Designing a minibinder against the twitching motility protein PilT

The target is PilT from Eubacteriales, a member of a protein family known for retracting type IV pili. Its sequence here may represent a single domain.

Target sequence: MVTLIAGKKGTGKSKEIVKMANDMVAQVKGDAIFIDDDNRAMYDLLHELRFINIKEFPIETGEEFLGFICGLISNNYDIQKIFIDGILNCVKIEPDRLPAWFKKIEDISTAFSVDFIITMNYELPLPEALQNYMR

Starting minibinder, 85 residues: MSENARRLLENAAKLVEILLSFEDEELLDVVRAKKKVIRRFGNFESFKSKRRREGSSEEREEFRAYLDLLMEILDFLEARAEASQ

A model of the two together, with the target as the first chain:
């Protein structure tokens, strides 16, 4: 399942996704991954969550990020949840490409039974194609 | 074939199906990023799952063969994507 938390910068999305990750990690039998564009959230996360700073990898585009996600799953097929804080700070995705990008995330989610929880700085309203992912 | 090897082959098939769903222009970036992750995390010692701590030598060998197969497939897909550029 893909869950999108979207809204303007400064509306508490990073705090919300950190709280969600900490609340949910006890229910994960396999592994849970938390991806961010800097290390600040790491200090608030329970150490059961595997933290990844995306800036340690030469990943700049939405397609490169999808390859990165596929690489993580190739290396660990016990991943059950992936939290992504600030997807548009992590990588560059043109607004008109967002529906196709989220469809690929959904395809990966379905194929491997991985739940994605994603925050996105975006001035509402969302395109109609993305509204089905909204929490 | 062992249960572990069967599961690894099923996962490889799913990964390939996802990769083949990308347009050729997109596929090159996807494949290159995936190869970087596999190289970075190697044999999964630093990324090993909570449930795989007790892997036998046979299971570790099966996993290595699986990663080798994936890298061969990724090399093929990379070449295909480059040819269509």
């Amino acid at each position: 399942m893909v869950t999108l938390i979207a809204g303007k910068k400064g509306t508490g999305k990073s705090k919300e996704i950190v709280k969600m990750a900490n609340d949910m990690v006890a229910q994960v039998k396999g592994d849970a991954i938390f991806i961010d564009d800097d290390n600040r959230a790491m200090y608030d996360l329970l150490h059961e969550l595997r933290f990844i700073n995306i800036k340690e990898f030469p990943i700049e585009t939405g397609e490169e990020f999808l390859g990165f996600i596929c690489g993580l799953i190739s290396n660990n097929y016990d991943i059950q949840k992936i939290f992504i804080d600030g997807i548009l700070n992590c990588v560059k995705i043109e607004p008109d490409r967002l529906p196709a990008w989220f469809k690929k995330i959904e395809d990966i989610s379905t194929a491997f039974s991985v739940d994605f929880i994603i925050t996105m700085n975006y001035e509402l309203p969302l395109p109609e194609a993305l509204q089905n992912y909204m929490r | 074939m062992s249960e572990n090897a069967r599961r690894l082959l099923e996962n490889a098939a799913k990964l390939v199906e996802i990769l083949l769903s990308f347009e050729d222009e997109e596929l090159l970036d996807v494949v290159r990023a995936k190869k970087k992750v596999i190289r970075r995390f190697g044999n999964f010692e630093s990324f090993k799952s909570k449930r795989r701590r007790e892997g036998s030598s046979e299971e570790r060998e099966e996993f290595r063969a699986y990663l080798d197969l994936l890298m061969e497939i990724l090399d093929f897909l990379e070449a295909r994507a480059e040819a269509s550029q």

The site centers on two target helices, one carrying Gly67, Cys70, Gly71 and Ser74, the other Lys104, Ile108 and Phe112. It extends to loops bearing Phe57 and Tyr77 and to strands bearing Ile33 and Arg50. All structures and outcomes here are model predictions, and none has been checked by experiment. Every swap changes the binder, and each design is compared with the template, the best design so far.

Design 1. F47I ties with the template in silico. In a binder loop, Phe47 lies against the target's Ile33, Arg50 and Leu72. Isoleucine keeps Leu72, trades the other packing for Ile52, and hydrogen-bonds through its backbone to Arg50 and Asn76. The binder's Arg40 also loses its salt bridge to the target's Glu56. The ring appears replaceable, but the swap is not kept.

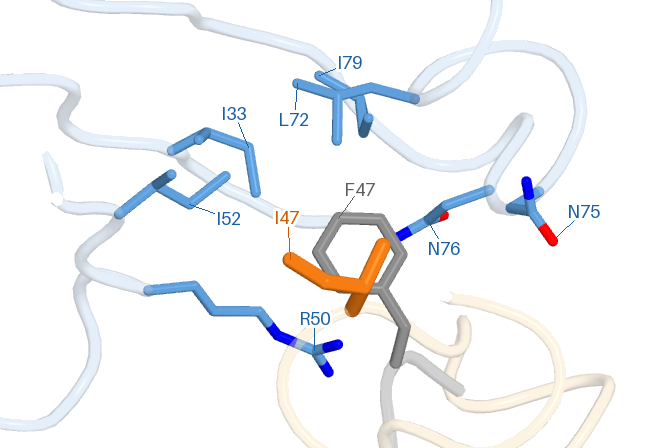
F47I near the target's Ile33, Arg50, Ile52 and Leu72, with the old side chain gray, the new one orange and target residues blue. Dashes in these pictures mark polar contacts in a single prediction; the text follows the consensus of the predictions, so the two can differ.

Design 2. L15F comes out far ahead in the prediction. Leu15, on the binder's first helix, touches the target's Ser74 and Phe112. Phenylalanine holds both and also reaches Cys70 and Ile73, while the binder's Ile18 picks up Phe112. In this setting, the broad ring probably helps by covering more of the nonpolar surface between the two target helices. This design becomes the template.

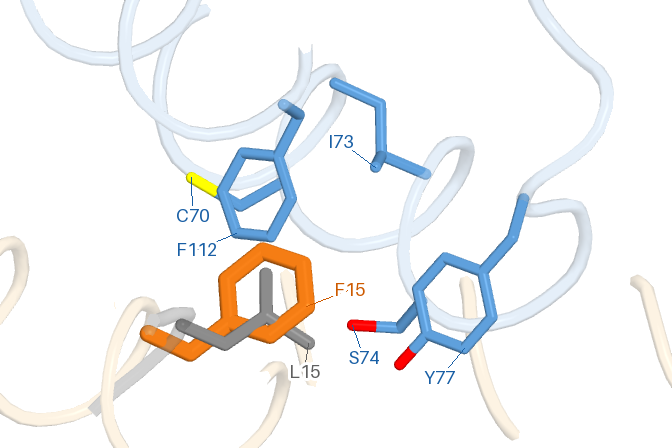
L15F with the target's Cys70, Ile73, Ser74 and Phe112.

Design 3. V37T outperforms the template in silico. On the binder's second helix, threonine meets the same target residues as valine: Phe68, Gly71 and Leu72. The two side chains have nearly the same shape, and the new hydroxyl shows no hydrogen bond to the target. Nearby, the binder's Lys34 gains contact with Gly71 and its Phe41 with Phe68, so the helix may settle slightly differently, but the contacts at 37 do not explain the gain. Thr37 is carried forward.

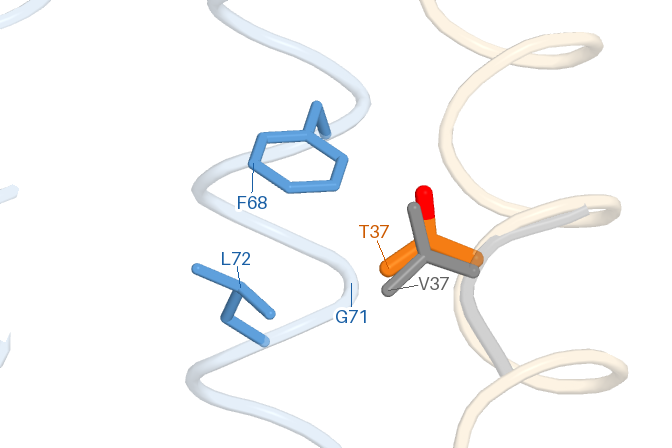
V37T against the target's Phe68, Gly71 and Leu72.

Design 4. N11L leaves the prediction essentially unchanged. Asn11, on the binder's first helix, rests on the target's Phe112, and leucine touches both Phe112 and Tyr77. A hydrophobic side chain suits these aromatic neighbors, yet the binder's Ile18 trades Phe112 for Asp107, possibly offsetting any benefit. The template keeps Asn11.

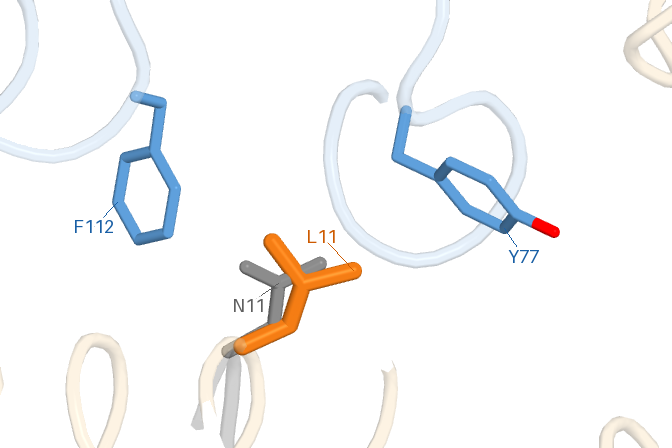
N11L beside the target's Tyr77 and Phe112.

Design 5. I18K+F63W underperforms badly in silico. In the template, Ile18 on the first helix sits against the target's Ile108 and Phe112, and Phe63 on the fourth helix against Asn75 and Tyr77. The variant cannot be placed on the target with confidence, so its contacts are unknown. Burying lysine's charge on a nonpolar patch could be costly, and tryptophan could be too bulky, but the two effects cannot be separated. Both swaps are dropped.

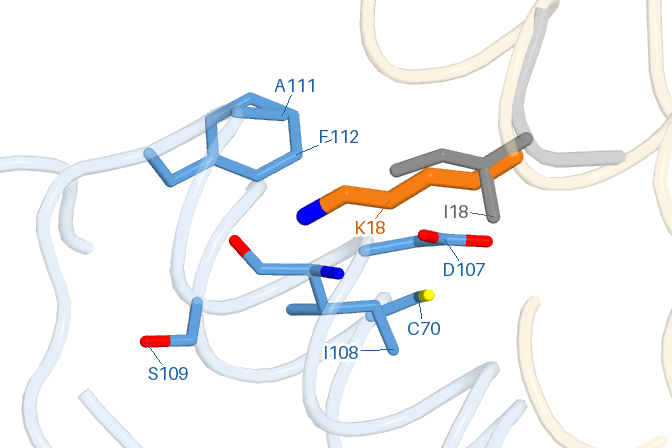
I18K, with the variant laid onto the template's pose, near the target's Asp107, Ile108, Ala111 and Phe112.

Design 6. F15I falls far behind the template in the prediction. Isoleucine still touches the target's Ser74 and Phe112 but gives up Cys70 and Ile73, the residues the ring brought within reach. Being hydrophobic is evidently not enough here. With nothing else changed, the lost coverage is a likely cost, and isoleucine's branch next to the backbone may also fit the helix poorly. Phe15 stays.

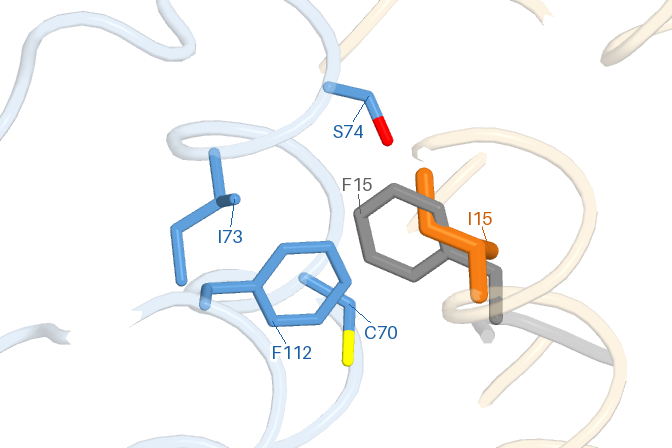
F15I with the target's Cys70, Ile73, Ser74 and Phe112.

Design 7. With L8M, the design underperforms in silico. Leucine and methionine both lie against the target's Tyr77 from the binder's first helix, so the contacts offer no clear explanation. One possibility is that the more flexible methionine makes a less well-defined seat for the tyrosine ring. Leu8 is retained.

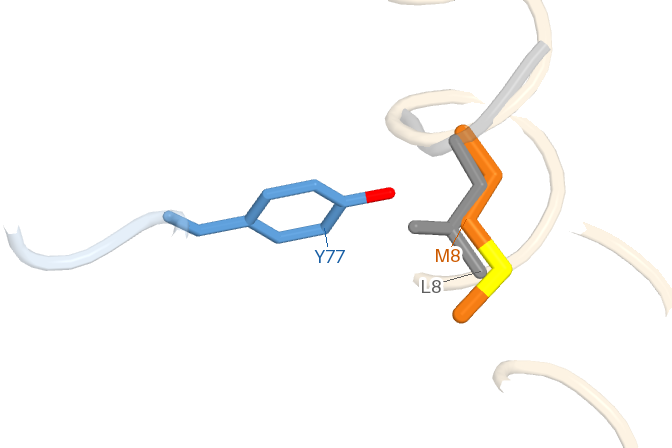
L8M next to the target's Tyr77.

Design 8. A33V+T37N comes out behind in the prediction. Both positions are on the binder's second helix. Ala33 touches the target's Glu64 and Gly67, and valine adds Ile59 and Phe68. Asn37 keeps Phe68 and Gly71, loses Leu72, and forms hydrogen bonds with the backbone of Phe68 and, through its own backbone, with Asn75. New contacts do not guarantee a better fit: valine may crowd the closely apposed helices, or the amide may be too polar for this spot. Neither swap is isolated, and neither is kept.

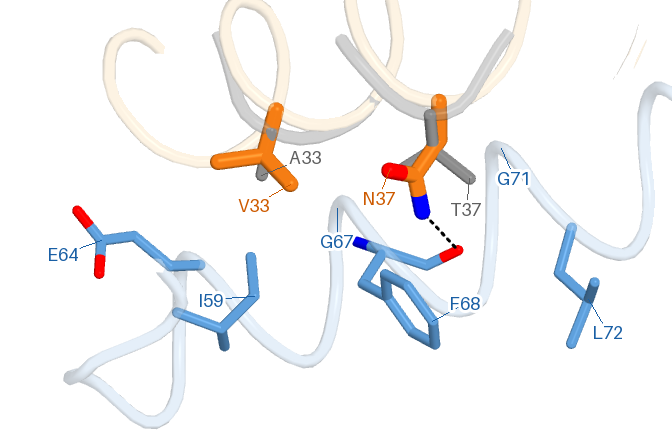
A33V+T37N facing the target's Ile59, Glu64, Gly67, Phe68, Gly71 and Leu72.

Design 9. R51E runs level with the template in silico. Arg51, on the binder's third helix, only grazes the target's Asp78 in the current template. Glutamate instead lies against Tyr77 and hydrogen-bonds to it. That a charge reversal is tolerated suggests the positive charge contributes little here. The template is unchanged.

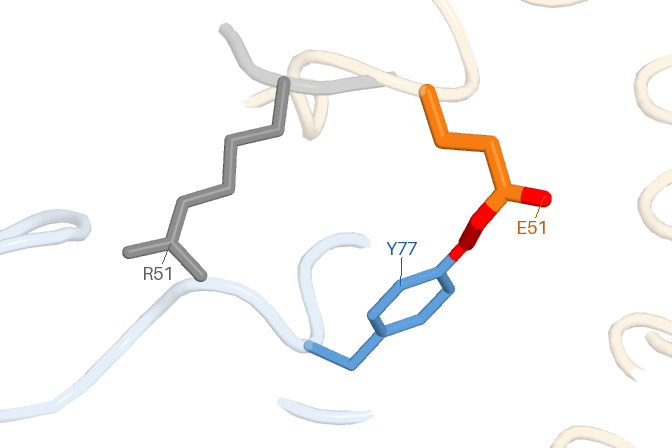
R51E beside the target's Tyr77, with the old binder laid onto the new pose.

Design 10. F15V underperforms by a wide margin in silico. Valine retains only the target's Phe112, losing Cys70, Ile73 and Ser74, and the binder's Asn11 and Ile18 both slip off Phe112. As with isoleucine, a shorter, branched side chain seems to leave this patch poorly covered when nothing else is swapped. The design is set aside.

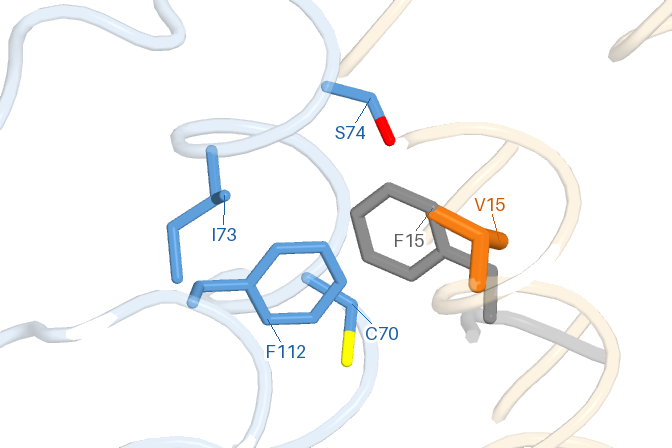
F15V with the target's Cys70, Ile73, Ser74 and Phe112.

Design 11. K14W+F15S comes out about even in the prediction. Ser15 scarcely reaches the target's Ser74 and Phe112. Next door, Trp14 rests on Ala111 and Phe112 as lysine did, though without lysine's hydrogen bond to the Ala111 backbone. After the isoleucine and valine results, a tie is surprising. The large indole may make up for the missing ring, or unbranched serine may avoid a strain that those residues introduce, but neither swap is tried alone. Phe15 is therefore not indispensable in every context, although the template keeps it and Lys14.

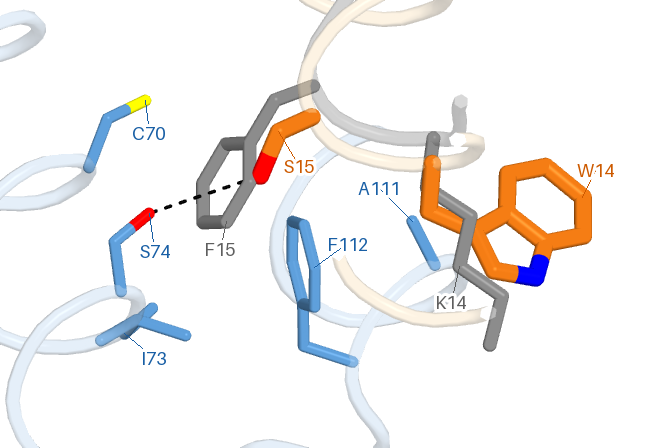
K14W+F15S near the target's Cys70, Ile73, Ser74, Ala111 and Phe112.

Design 12. N4L+K34F comes out ahead in the prediction. Near the start of the binder's first helix, Asn4 hardly meets the target's Tyr77, whereas leucine packs against it. On the second helix, Phe34 covers Gly67, Cys70 and Gly71 as lysine did, and replaces a hydrogen bond to Ser74 with packing. Glycines leave an open face on a helix that can suit a flat ring. The binder's Arg7 also gains a hydrogen bond to the Tyr77 backbone. Either swap or both could supply the gain, and both enter the template.

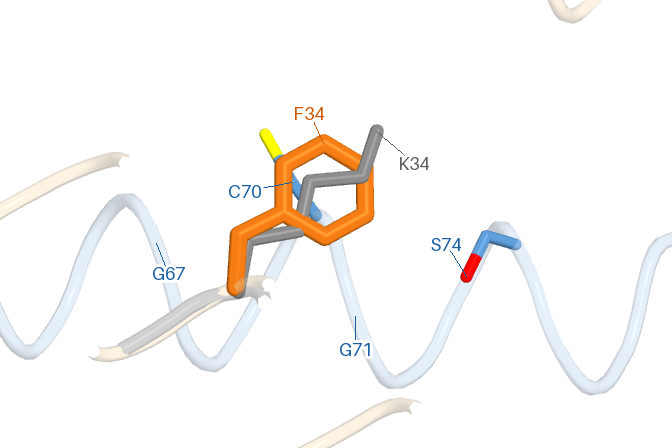
K34F over the target's Gly67, Cys70, Gly71 and Ser74.

Design 13. F47L makes no appreciable difference in silico. The binder's Phe47 now touches the target's Leu72, Asn75, Asn76 and Ile79. Leucine gives up that packing and leans on Arg50, keeping the backbone hydrogen bond to Asn76 but not the one to Arg50. Together with F47I, this suggests that the loop accepts various hydrophobic shapes. Phe47 remains.

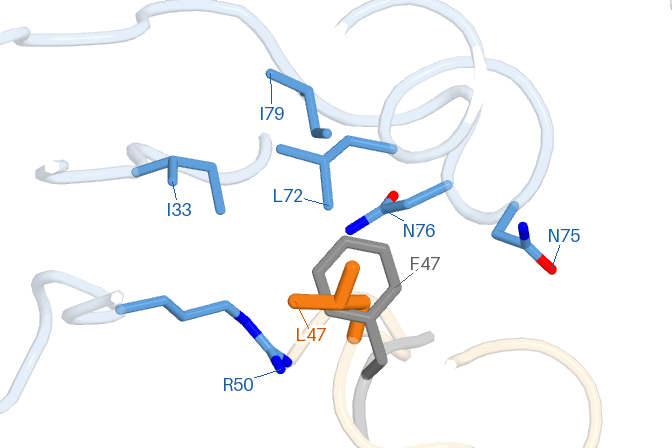
F47L among the target's Ile33, Arg50, Leu72, Asn75, Asn76 and Ile79.

Design 14. For F41V+R51Y, the prediction is roughly a draw. Phe41, late in the binder's second helix, touches the target's Phe57, Leu72 and Asn75, while valine reaches only Asn75. Arg51 forms a salt bridge with Asp78 in this template, and tyrosine merely brushes that residue. New hydrogen bonds, from the binder's Arg40 to the Glu56 backbone and from its Lys50 backbone to Asp78, may offset these losses. Neither swap is adopted.

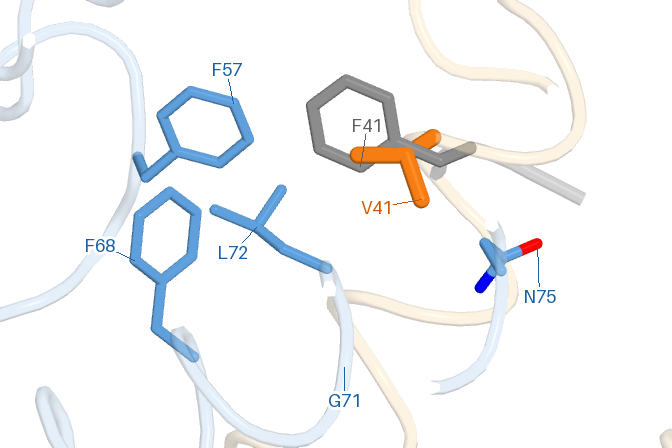
F41V near the target's Phe57, Leu72 and Asn75.

Design 15. N11R neither outperforms nor underperforms in silico. Arginine keeps asparagine's contact with the target's Phe112, and its length lets it reach Tyr77 and hydrogen-bond to the Ile73 backbone. Meanwhile, the binder's Arg7 loses its hold on Tyr77, so one arginine may simply stand in for the other. Amide, hydrophobic and charged side chains all fare alike at 11, and Asn11 stays.

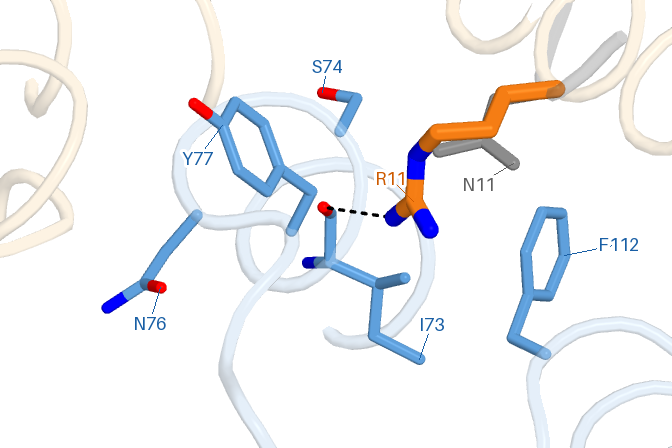
N11R with the target's Ile73, Tyr77 and Phe112.

Design 16. L4F matches the template in the prediction. Phenylalanine lies on the target's Tyr77 just as leucine does, and no other contact changes. Pairing two aromatic rings seems to offer nothing beyond the nonpolar cover that leucine already provides. Leu4 is kept.

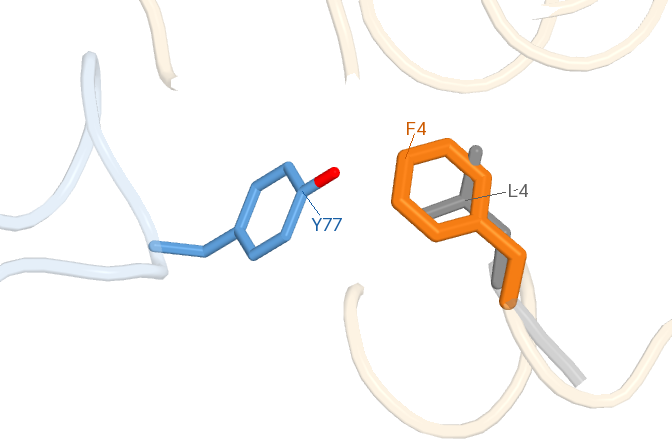
L4F against the target's Tyr77.

Design 17. K48D+K50Y performs about as well as the template in silico. In the binder's loop, Lys48 hydrogen-bonds through its backbone to the target's Arg50. Aspartate forms a salt bridge with that arginine but also approaches the like-charged Asp31, so attraction and repulsion may cancel. The binder's Lys50, on the third helix, only skims the target's Lys29, Gly30 and Asp31, and tyrosine is similarly remote from Asp78. Both lysines remain.

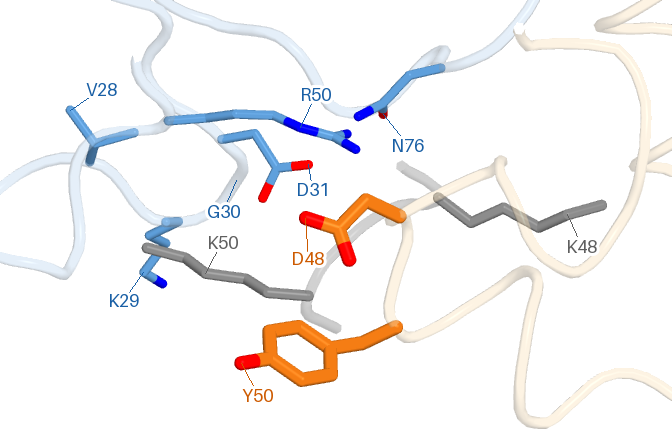
K48D+K50Y near the target's Lys29, Gly30, Asp31 and Arg50.

Design 18. R52Q outperforms the template in silico. Arg52, on the binder's third helix, makes only glancing contact with the target's Tyr77. Glutamine packs against that residue and hydrogen-bonds to the backbones of Asn75 and Tyr77. Its shorter, neutral side chain can both donate and accept hydrogen bonds, which probably suits this stretch of target backbone. The gain comes even though the binder's Tyr66 loses its hydrogen bond to the Ser74 backbone. Gln52 joins the template.

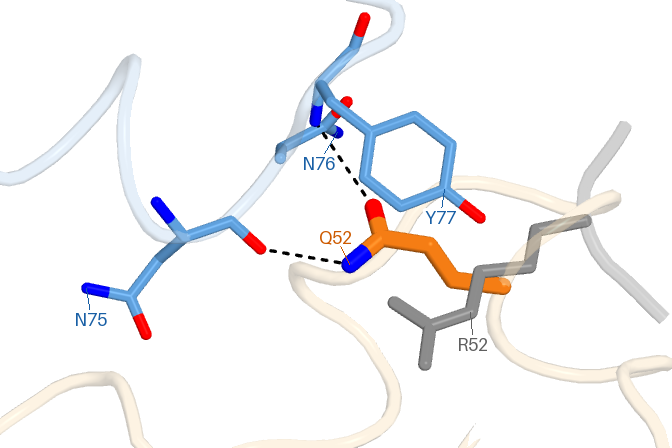
R52Q alongside the target's Asn75, Asn76 and Tyr77.

Design 19. D29T ends up on a par with the template in the prediction. Asp29, on the binder's second helix, sits close to the target's Glu63 and Glu64, which share its negative charge. Threonine removes that pairing and touches both glutamates. The lack of benefit suggests the repulsion is mild, perhaps because water screens it. The swap is not carried forward.

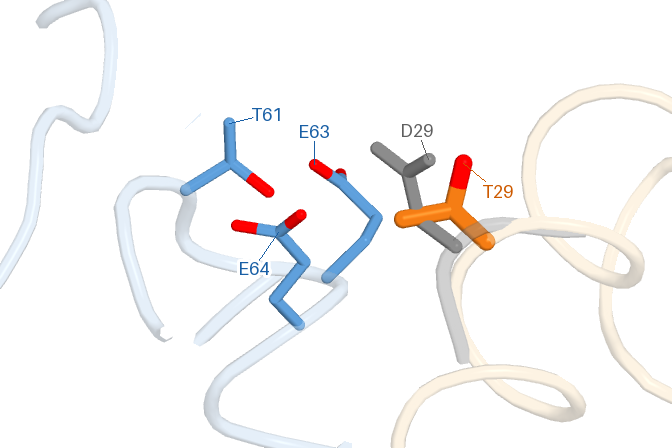
D29T near the target's Thr61, Glu63 and Glu64.

The best design overall is design 18, which carries N4L+L15F+K34F+V37T+R52Q and comes out far ahead of the starting binder in the prediction, with a confidently modelled interface.

Final sequence: MSELARRLLENAAKFVEILLSFEDEELLDVVRAFKKTIRRFGNFESFKSKRQREGSSEEREEFRAYLDLLMEILDFLEARAEASQ

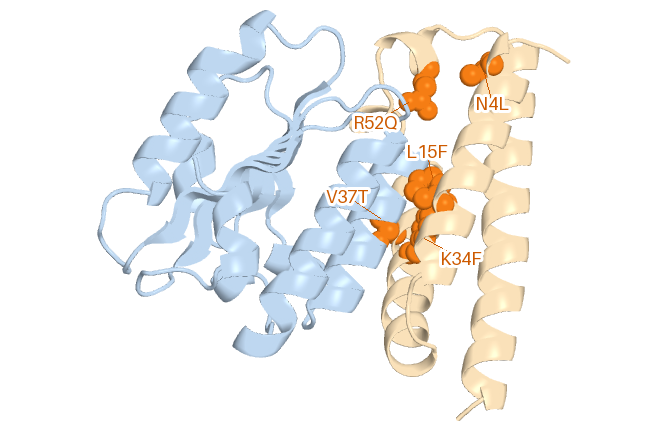
The whole final complex, with the target pale blue, the binder pale orange and the side chains that differ from the start shown as orange spheres.

The predictions favor a binder that covers the nonpolar surface of both target helices. Phenylalanine at binder position 15, spanning the target's Cys70, Ile73, Ser74 and Phe112, gives the largest gain, with Ile18 beside it on Ile108 and Phe112. Along the glycine-bearing face of the target, they favor compact residues at binder positions 33 and 37, here alanine and threonine, and a ring at 34, although Phe34 is only assessed together with Leu4. Around the target's Tyr77, they favor leucine at binder position 8, leucine or phenylalanine at 4, and glutamine at 52 to pair with the target backbone.

The swaps to avoid, according to the predictions, are isoleucine or valine at 15, methionine at 8, and the combinations I18K+F63W and A33V+T37N. Serine at 15 is tolerated in the company of Trp14 but is untested alone. Binder positions 11, 29, 47 and 51 accept the alternatives tried, and adjusting charges around the edge of the site brings no predicted gain unless, as at 52, the new side chain also seems to fit better.